The target is a putative kinase from Micrococcales. Its site spans several helices and loops, mixing hydrophobic and charged side chains.

Target sequence: MSSVSPATPPVRVVLLCGPAGSGKSYLARAMAREGWVRLSIDELAWEQGLRHHPLPDERLARLNEELQDRLLATVARGDDVVVDASFWSRRRREDYRSLPYPRAVEVEVWYLRTPEPVLRTRIAARTNSGPDDVALTQDVLTGFLAGFEVPTPDEGRLRVIDADEG

Starting nanobody, numbered sequentially along the chain: QVQLVESGGGLVQPGGSLRLSCAASGFTLSNYWNYWVRQAPGKGPEWLSHMSADGSTIKYTDSVKGRFTISRDNAKNTLYLQMNSLKPDDTAVYYCVALNPDLSLSMYWGQGTQVTVSS

Co-folded model of the target and the binder:
């Protein structure tokens, strides 16, 4: 019986989804140690010298375009890739699933579901509590987190990762 | 240079109405999530309402639901808060906030406008 050569597997594209404090960057760095190419919108902004928010419209547009260009180039090389951005909105997730990928891909959203108290603790630890950040009370954070658009299976391939370690 | 400038505050009697405006310059509001937050004297900031970047999602805190309406005019790059049936407890400085959901927790605040509800 002759061996059957495996078909070229699709390139895996993982979109990390979750608000600040959910553990996206930690997971993405762990995946990078396992051979995934990691693309981070925050690191890309840092590389381009973009330090102050809000960004001018042209800079924001070019940042988003560069992230997509790097993603498509990574897929063209046949490399599995994790995109470390918030993917907060359903529209942005849908847009990234629909990109003109140059090879067969399997695109999956990984939703890092983190208990709200853990998110609040991590956000508080990262946020400067001085005058410039005084407005990040727990009540303001509640409103901020209420805007997160939780992914659902009707959008496409979805993996839920629970960060329930209390 | 980028700015958020609130206006439309002032003194109003209980039961009255005000419309707050938040004009953005140097960036486009509809690329950001937009929030109204207020801070009463001696209290911490309170989230009131927000609108998603594309305008498809709008939410309110319970204490203002039915009385306040958030809206945005993209052509004027301006966010609004229509406040009806005002109460003395609504006395506060009102802030407009822009948040980019795709970059870390990056919030940009306006300078605030004072609303005073008093007989």
């Amino acid at each position: 019986m002759s061996s059957v050569s495996p078909a070229t597997p699709p390139v895996r594209v993982v979109l990390l989804c979750g608000p600040a404090g959910s553990g996206k960057s930690y997971l993405a760095r762990a995946m990078a140690r396992e051979g995934w190419v990691r693309l981070s919108i925050d690191e890309l902004a840092w590389e381009q010298g973009l330090r102050h928010h809000p960004l001018p419209d042209e800079r924001l547009a070019r940042l988003n375009e560069e992230l997509q260009d790097r993603l498509l180039a990574t897929v063209a090389r046949g490399d599995d890739v994790v995109v470390d951005a918030s993917f907060w909105s359903r529209r942005r997730r849908e847009d990234y699933r629909s990109l003109p990928y140059p090879r067969a891909v399997e695109v999956e959203v990984w939703y890092l579901r983190t208990p709200e108290p853990v998110l609040r603790t991590r956000i508080a630890a990262r946020t400067n509590s001085g005058p410039d950040d005084v407005a990040l009370t727990q009540d303001v954070l509640t409103g901020f987190l209420a805007g997160f658009e939780v992914p659902t299976p009707d959008e496409g391939r979805l993996r839920v990762i629970d960060a329930d370690e209390g | 240079q980028v700015q958020l400038v609130e206006s439309g505050g002032g003194l109003v009697q209980p039961g009255g109405s005000l419309r707050l405006s938040c004009a953005a310059s140097g960036f486009t509001l509809s690329n950001y999530w937009n929030y109204w937050v207020r801070q009463a004297p001696g209290k911490g900031p309170e989230w009131l309402s927000h609108m998603s970047a594309d305008g498809s999602t709008i939410k309110y805190t319970d204490s203002v639901k039915g009385r306040f309406t958030i809206s945005r005019d993209n052509a004027k790059n301006t966010l609004y808060l229509q406040m009806n049936s005002l109460k003395p407890d609504d006395t506060a400085v009102y802030y407009c906030v822009a948040l980019n959901p795709d970059l870390s927790l990056s919030m940009y605040w306006g300078q605030g406008t004072q609303v005073t509800v008093s007989s």

All structures and binding outcomes here are computed predictions, not measurements. Each trial modifies the reference, meaning the best design so far.

Trial 1 is D54H/M107L. Binder Asp54 in CDR2 forms a salt bridge with target Arg91, and Met107 in CDR3 rests on target Leu136 and Phe144. Predicted effect: unfavorable for binding. His54 finds no steady partner, and Leu107 shifts to target Val140. Either swap could be responsible, and neither is kept.

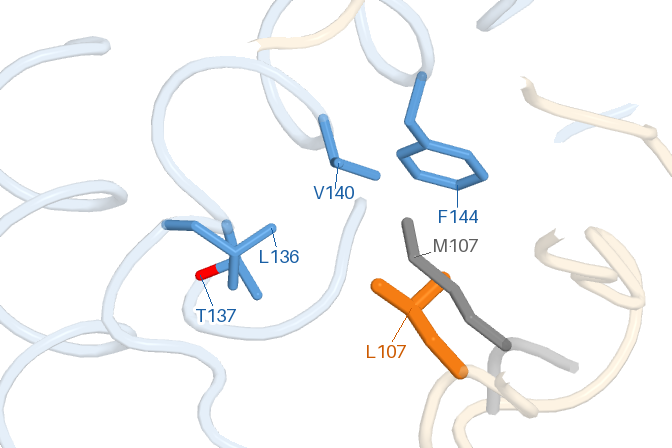
M107L beside target Leu136, Val140 and Phe144, with the old side chain gray, the new one orange and target residues blue. Each close-up shows one of several predicted models, with close polar atoms joined by dashes; the description keeps to bonds found in a majority of the models.

Trial 2 is T28S/N100L. Binder Thr28 in CDR1 hydrogen-bonds to target Asp57 through backbone and side chain, while Asn100 in CDR3 grazes target Leu60. The pair seems favorable to predicted binding and enters the reference. Ser28 preserves both bonds, and Leu100 packs against target Leu60. That hydrophobic match plausibly explains the gain, though it is not tested alone.

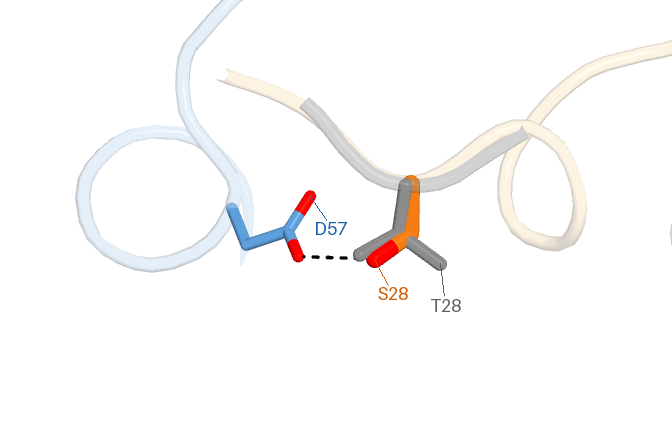
T28S beside target Asp57.

Trial 3 is G26N/D54E. Binder Gly26 in CDR1 skims target Pro56 and Asp57, and Asp54 now only brushes target Arg91. Modelled target engagement is comparable to the reference, which stays. Both replacements remain at the fringe of the interface, probably explaining the indifference.

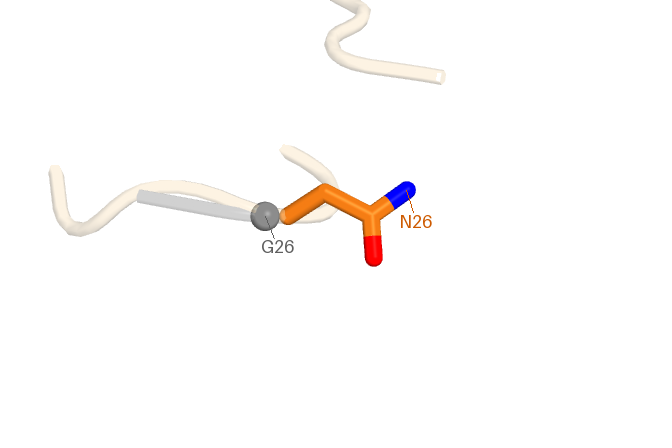
G26N, with no target residue close enough to draw.

Trial 4 is Y32R/S104G/M107S. Binder Tyr32 in CDR1 lies against target Pro54 and hydrogen-bonds to the target's Leu55 backbone. In CDR3, Ser104 bonds to target Asp42, and Met107 contacts target Thr127 and Phe144. Predicted effect: strongly unfavorable for binding. No reliable pose emerges. Replacing two packing side chains with polar ones may be the cause.

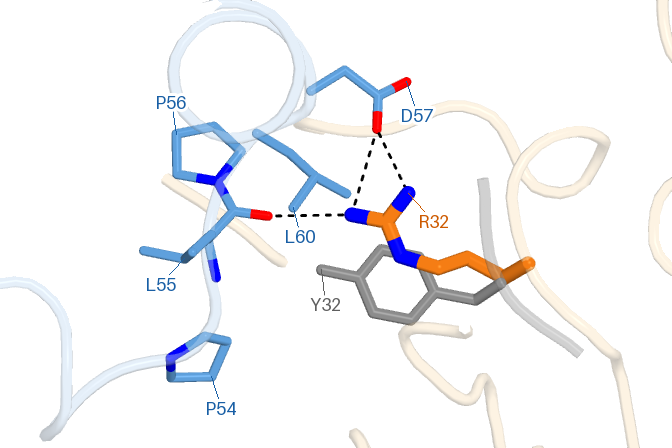
Y32R near target Pro54, Leu55 and Leu60.

Trial 5, G26N/Y32R, changes the binder's peripheral Gly26 and the tyrosine lying on target Pro54. The combination appears strongly unfavorable to predicted binding. The nanobody cannot be placed with confidence. Since G26N is tolerated in trial 3, suspicion falls on Arg32, which lacks an aromatic ring to lay against the proline.

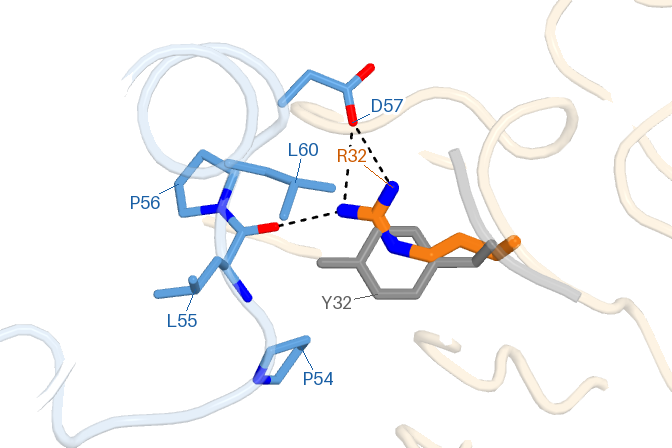
Y32R beside the target stretch from Pro54 to Asp57.

Trial 6 is Y32D/Y35D. Binder Tyr32 holds target Pro54 and Leu55, while Tyr35, also in CDR1, packs against target Phe144 and bonds to its backbone. Modelled engagement falls far below the reference. The pose is uncertain, but short, charged aspartates are presumably poor substitutes for rings on these nonpolar surfaces.

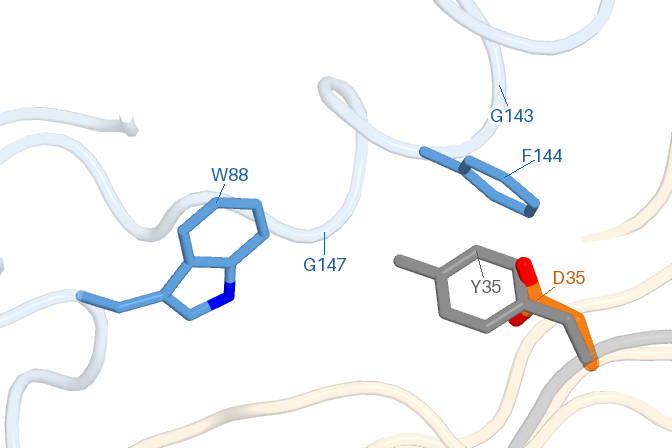
Y35D laid onto the reference pose, near target Trp88, Gly143 and Phe144.

Trial 7 is Y32R/T57G/S104G. Binder Tyr32 sits on target Pro54, Thr57 in CDR2 grazes target Glu149, and Ser104 bonds to target Asp42. Predicted effect: strongly unfavorable for binding. Again there is no dependable complex. Every variant carrying Arg32 behaves this way, making it the likeliest cause and leaving the glycines hard to judge.

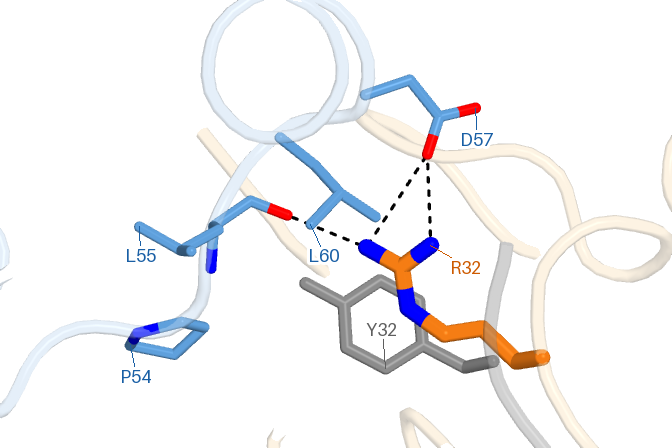
Y32R with target Pro54, Leu55, Asp57 and Leu60.

Trial 8 is S28D/Y35R. Binder Ser28 bonds to target Asp57, and Tyr35 leans on target Phe144. Placed in the reference, these swaps seem strongly unfavorable to predicted binding. Without a trustworthy pose, the reasons are conjecture: Asp28 may repel target Asp57, and Arg35 may bury a charge.

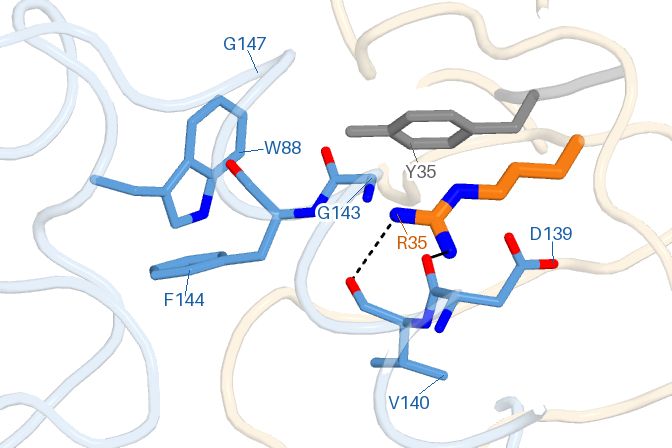
Y35R among target Trp88, Val140 and Phe144.

Trial 9 is Y35N/D102W. Binder Tyr35 contacts target Phe144. Asp102 in CDR3 hydrogen-bonds to target Ser86 and the Phe87 backbone, and forms a salt bridge with target Arg92. Computed engagement is greatly reduced. Asn35 merely brushes target Gly143, and Trp102 turns to target Ile41 and Leu60. The new packing apparently cannot offset losing both the tyrosine contact and the polar network.

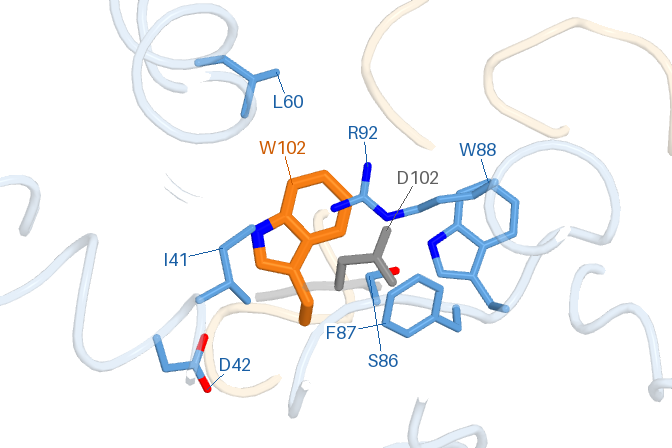
D102W among target Ile41, Leu60, Ser86 and Arg92.

Trial 10 is L105D/Y108A, both in CDR3. Leu105 nestles among target Ala20, Trp88 and Ile123, and Tyr108 covers target His53 and Pro54. Predicted effect: unfavorable for binding. Asp105 only skims target His53, while Ala108 retains just the proline contact. Lost hydrophobic packing is the likely cost.

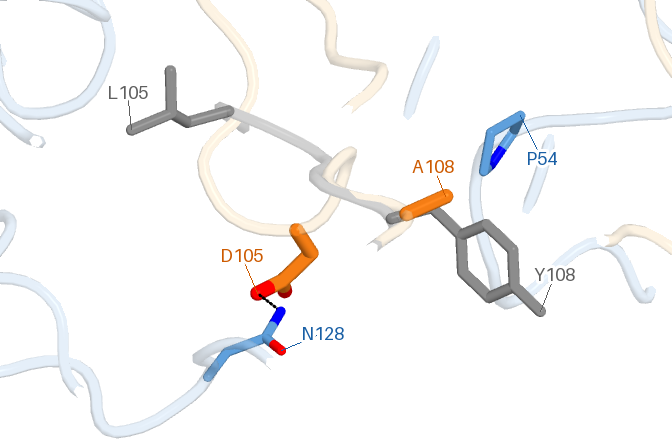
L105D/Y108A, with the old binder laid onto the new pose, near target Pro54 and Asn128.

Trial 11 is W33S/D102R. Binder Trp33 in CDR1 lies against target Trp88 and Ser89, and Asp102 pairs with target Arg92. The swaps appear strongly unfavorable to modelled binding. No convincing arrangement is found. Removing the large ring could be responsible, as could reversing the charge near a target arginine.

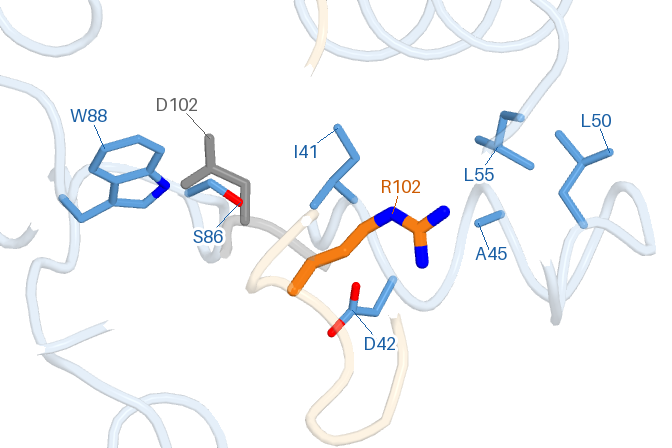
D102R near target Ile41, Asp42, Ser86 and Trp88.

Trial 12 is F27W/Y32H. Binder Phe27 and Tyr32, both in CDR1, share target Pro54. Predicted engagement is reduced relative to the reference. Trp27 maintains its contact, but His32 hardly reaches the proline and loses the bond to target Leu55, suggesting that the histidine is the costlier swap.

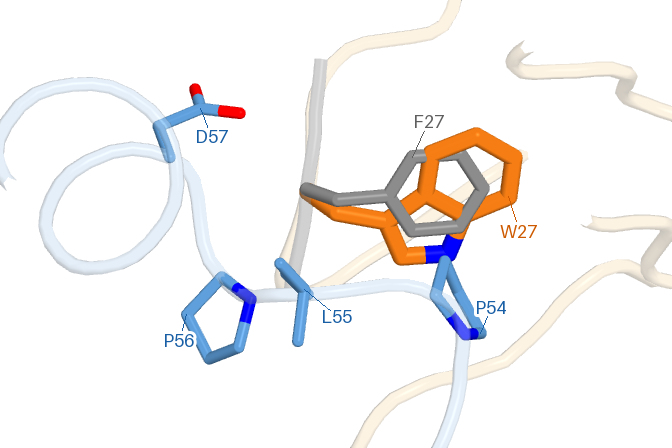
F27W beside target Pro54, Leu55 and Pro56.

Trial 13 is G26N/H50V/A53D. Binder Gly26 skims target Pro56 and Asp57. In CDR2, His50 contacts target Ala146 and Gly147, while Ala53 has no steady partner. Predicted effect: favorable for binding, so all three join the reference. Asp53 forms a salt bridge with target Arg91, Val50 still contacts target Gly147, and Asn26 stays peripheral. Binder Trp33 and Tyr35 gain hydrogen bonds to the target backbone at Gly147 and Gly143, respectively. The charge pair may help, and the smaller valine may let those rings settle closer.

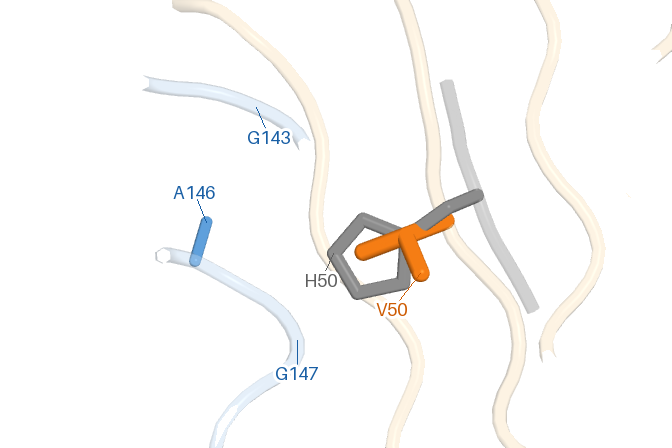
H50V beside target Gly143, Ala146 and Gly147.

Trial 14 is Y35W/S104R. Binder Tyr35 bonds to the target backbone at Gly143 and Phe144, and Ser104 to target Asp42. In the new reference, the pair seems unfavorable to predicted binding. Trp35 keeps the packing but loses the hydrogen bonds. Arg104 still holds target Asp42 but approaches target Arg126. The missing tyrosine hydroxyl and charge repulsion are both plausible costs.

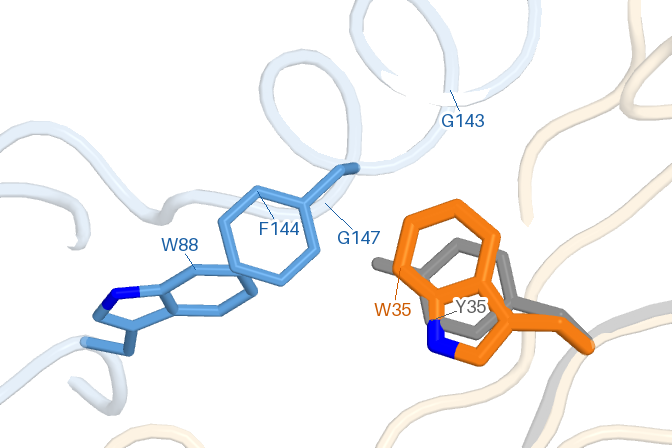
Y35W among target Trp88, Gly143, Phe144 and Gly147.

Trial 15 is S28A/S56G. Binder Ser28 bonds to target Asp57, and Ser56 in CDR2 brushes target Glu149. Modelled engagement is comparable to the reference, and the swaps are not kept. Gly56 makes no steady contact, while Ala28 preserves the backbone bond, suggesting that the hydroxyl at this position is dispensable.

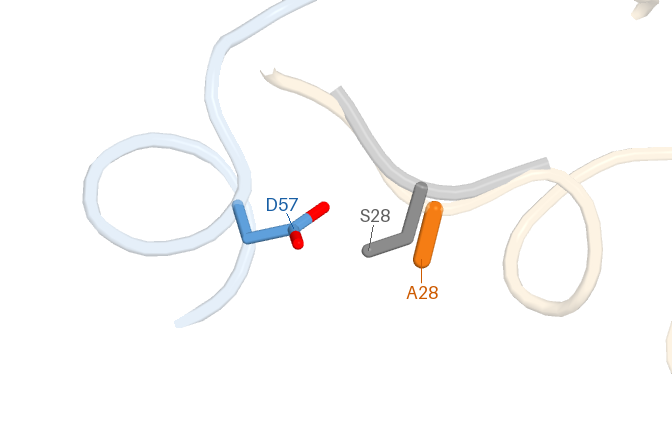
S28A beside target Asp57.

Trial 16 is S52R/L103Y/S104N. Ser52 in CDR2 grazes target Glu149. In CDR3, Leu103 contacts target Ile41 and Leu63, and Ser104 bonds to target Asp42. Predicted effect: unfavorable for binding. Arg52 gains a salt bridge to target Glu149, and Tyr103 adds packing and a bond to target Asn64. However, Asn104 loses the Asp42 bonds, and binder Trp33 and Tyr35 lose their recently gained ones. The bulkier side chains may disturb the wider fit.

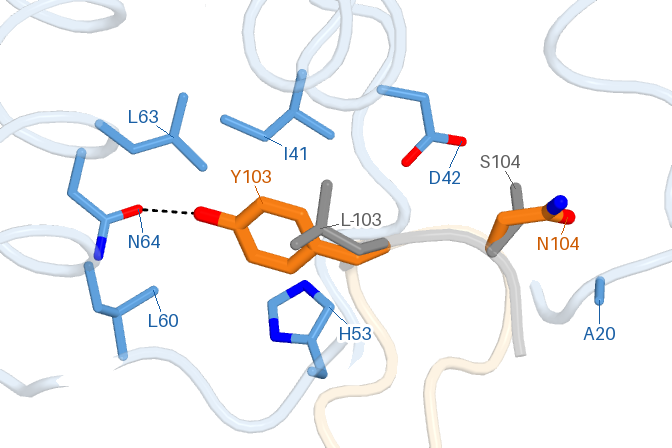
L103Y/S104N among target Ile41, Asp42, Leu63 and Asn64.

Trial 17 is D54F/S104G. Binder Asp54 forms a salt bridge with target Arg91 in this reference, and Ser104 hydrogen-bonds to target Asp42. The pair appears favorable to predicted binding and is kept. Phe54 lies against the arginine, possibly in a cation–π interaction, and binder Ser52 and Ser56 gain bonds to target Glu149. Gly104 only skims target Asp42 and Arg126, so its contacts explain no gain. A better seated CDR2 may outweigh the lost bonds, though neither swap is isolated.

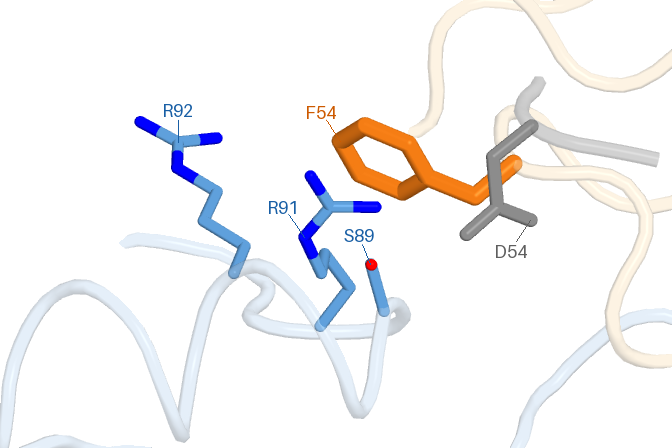
D54F near target Ser89, Arg91 and Arg92.

This last reference is the best design overall. It carries G26N/T28S/H50V/A53D/D54F/N100L/S104G, has a confidently modelled interface, and is predicted to bind far better than the start.

Final sequence: QVQLVESGGGLVQPGGSLRLSCAASNFSLSNYWNYWVRQAPGKGPEWLSVMSDFGSTIKYTDSVKGRFTISRDNAKNTLYLQMNSLKPDDTAVYYCVALLPDLGLSMYWGQGTQVTVSS

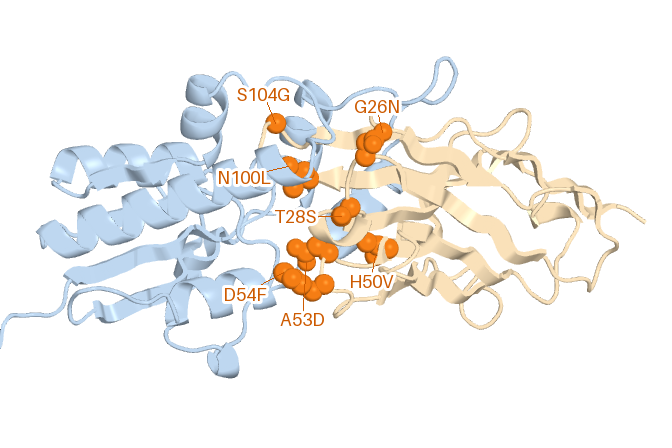
The final complex, with the target pale blue, the binder pale orange and side chains that differ from the start as orange spheres.

For this target, the predictions favor an aromatic CDR1: Phe27 and Tyr32 on target Pro54, Trp33 on target Trp88, and Tyr35 on target Phe144, with both tyrosines also bonding to the target backbone. In CDR3, they favor hydrophobic Leu103, Leu105 and Met107 on nonpolar patches, and acidic Asp102 facing target Ser86 and Arg92. Framework Pro45, Trp47 and Trp109 also make contact but remain untested.

Because swaps come in groups, individual preferences are inferences. The favored combinations have leucine at binder position 100, compact valine at 50, an acid at 53 and a ring at 54 near target Arg91, and small residues at 52 and 104. The predictions argue against charge at binder positions 32, 35 and 105, against replacing Asp102, and against bulk that adds local contacts at the expense of hydrogen bonds elsewhere.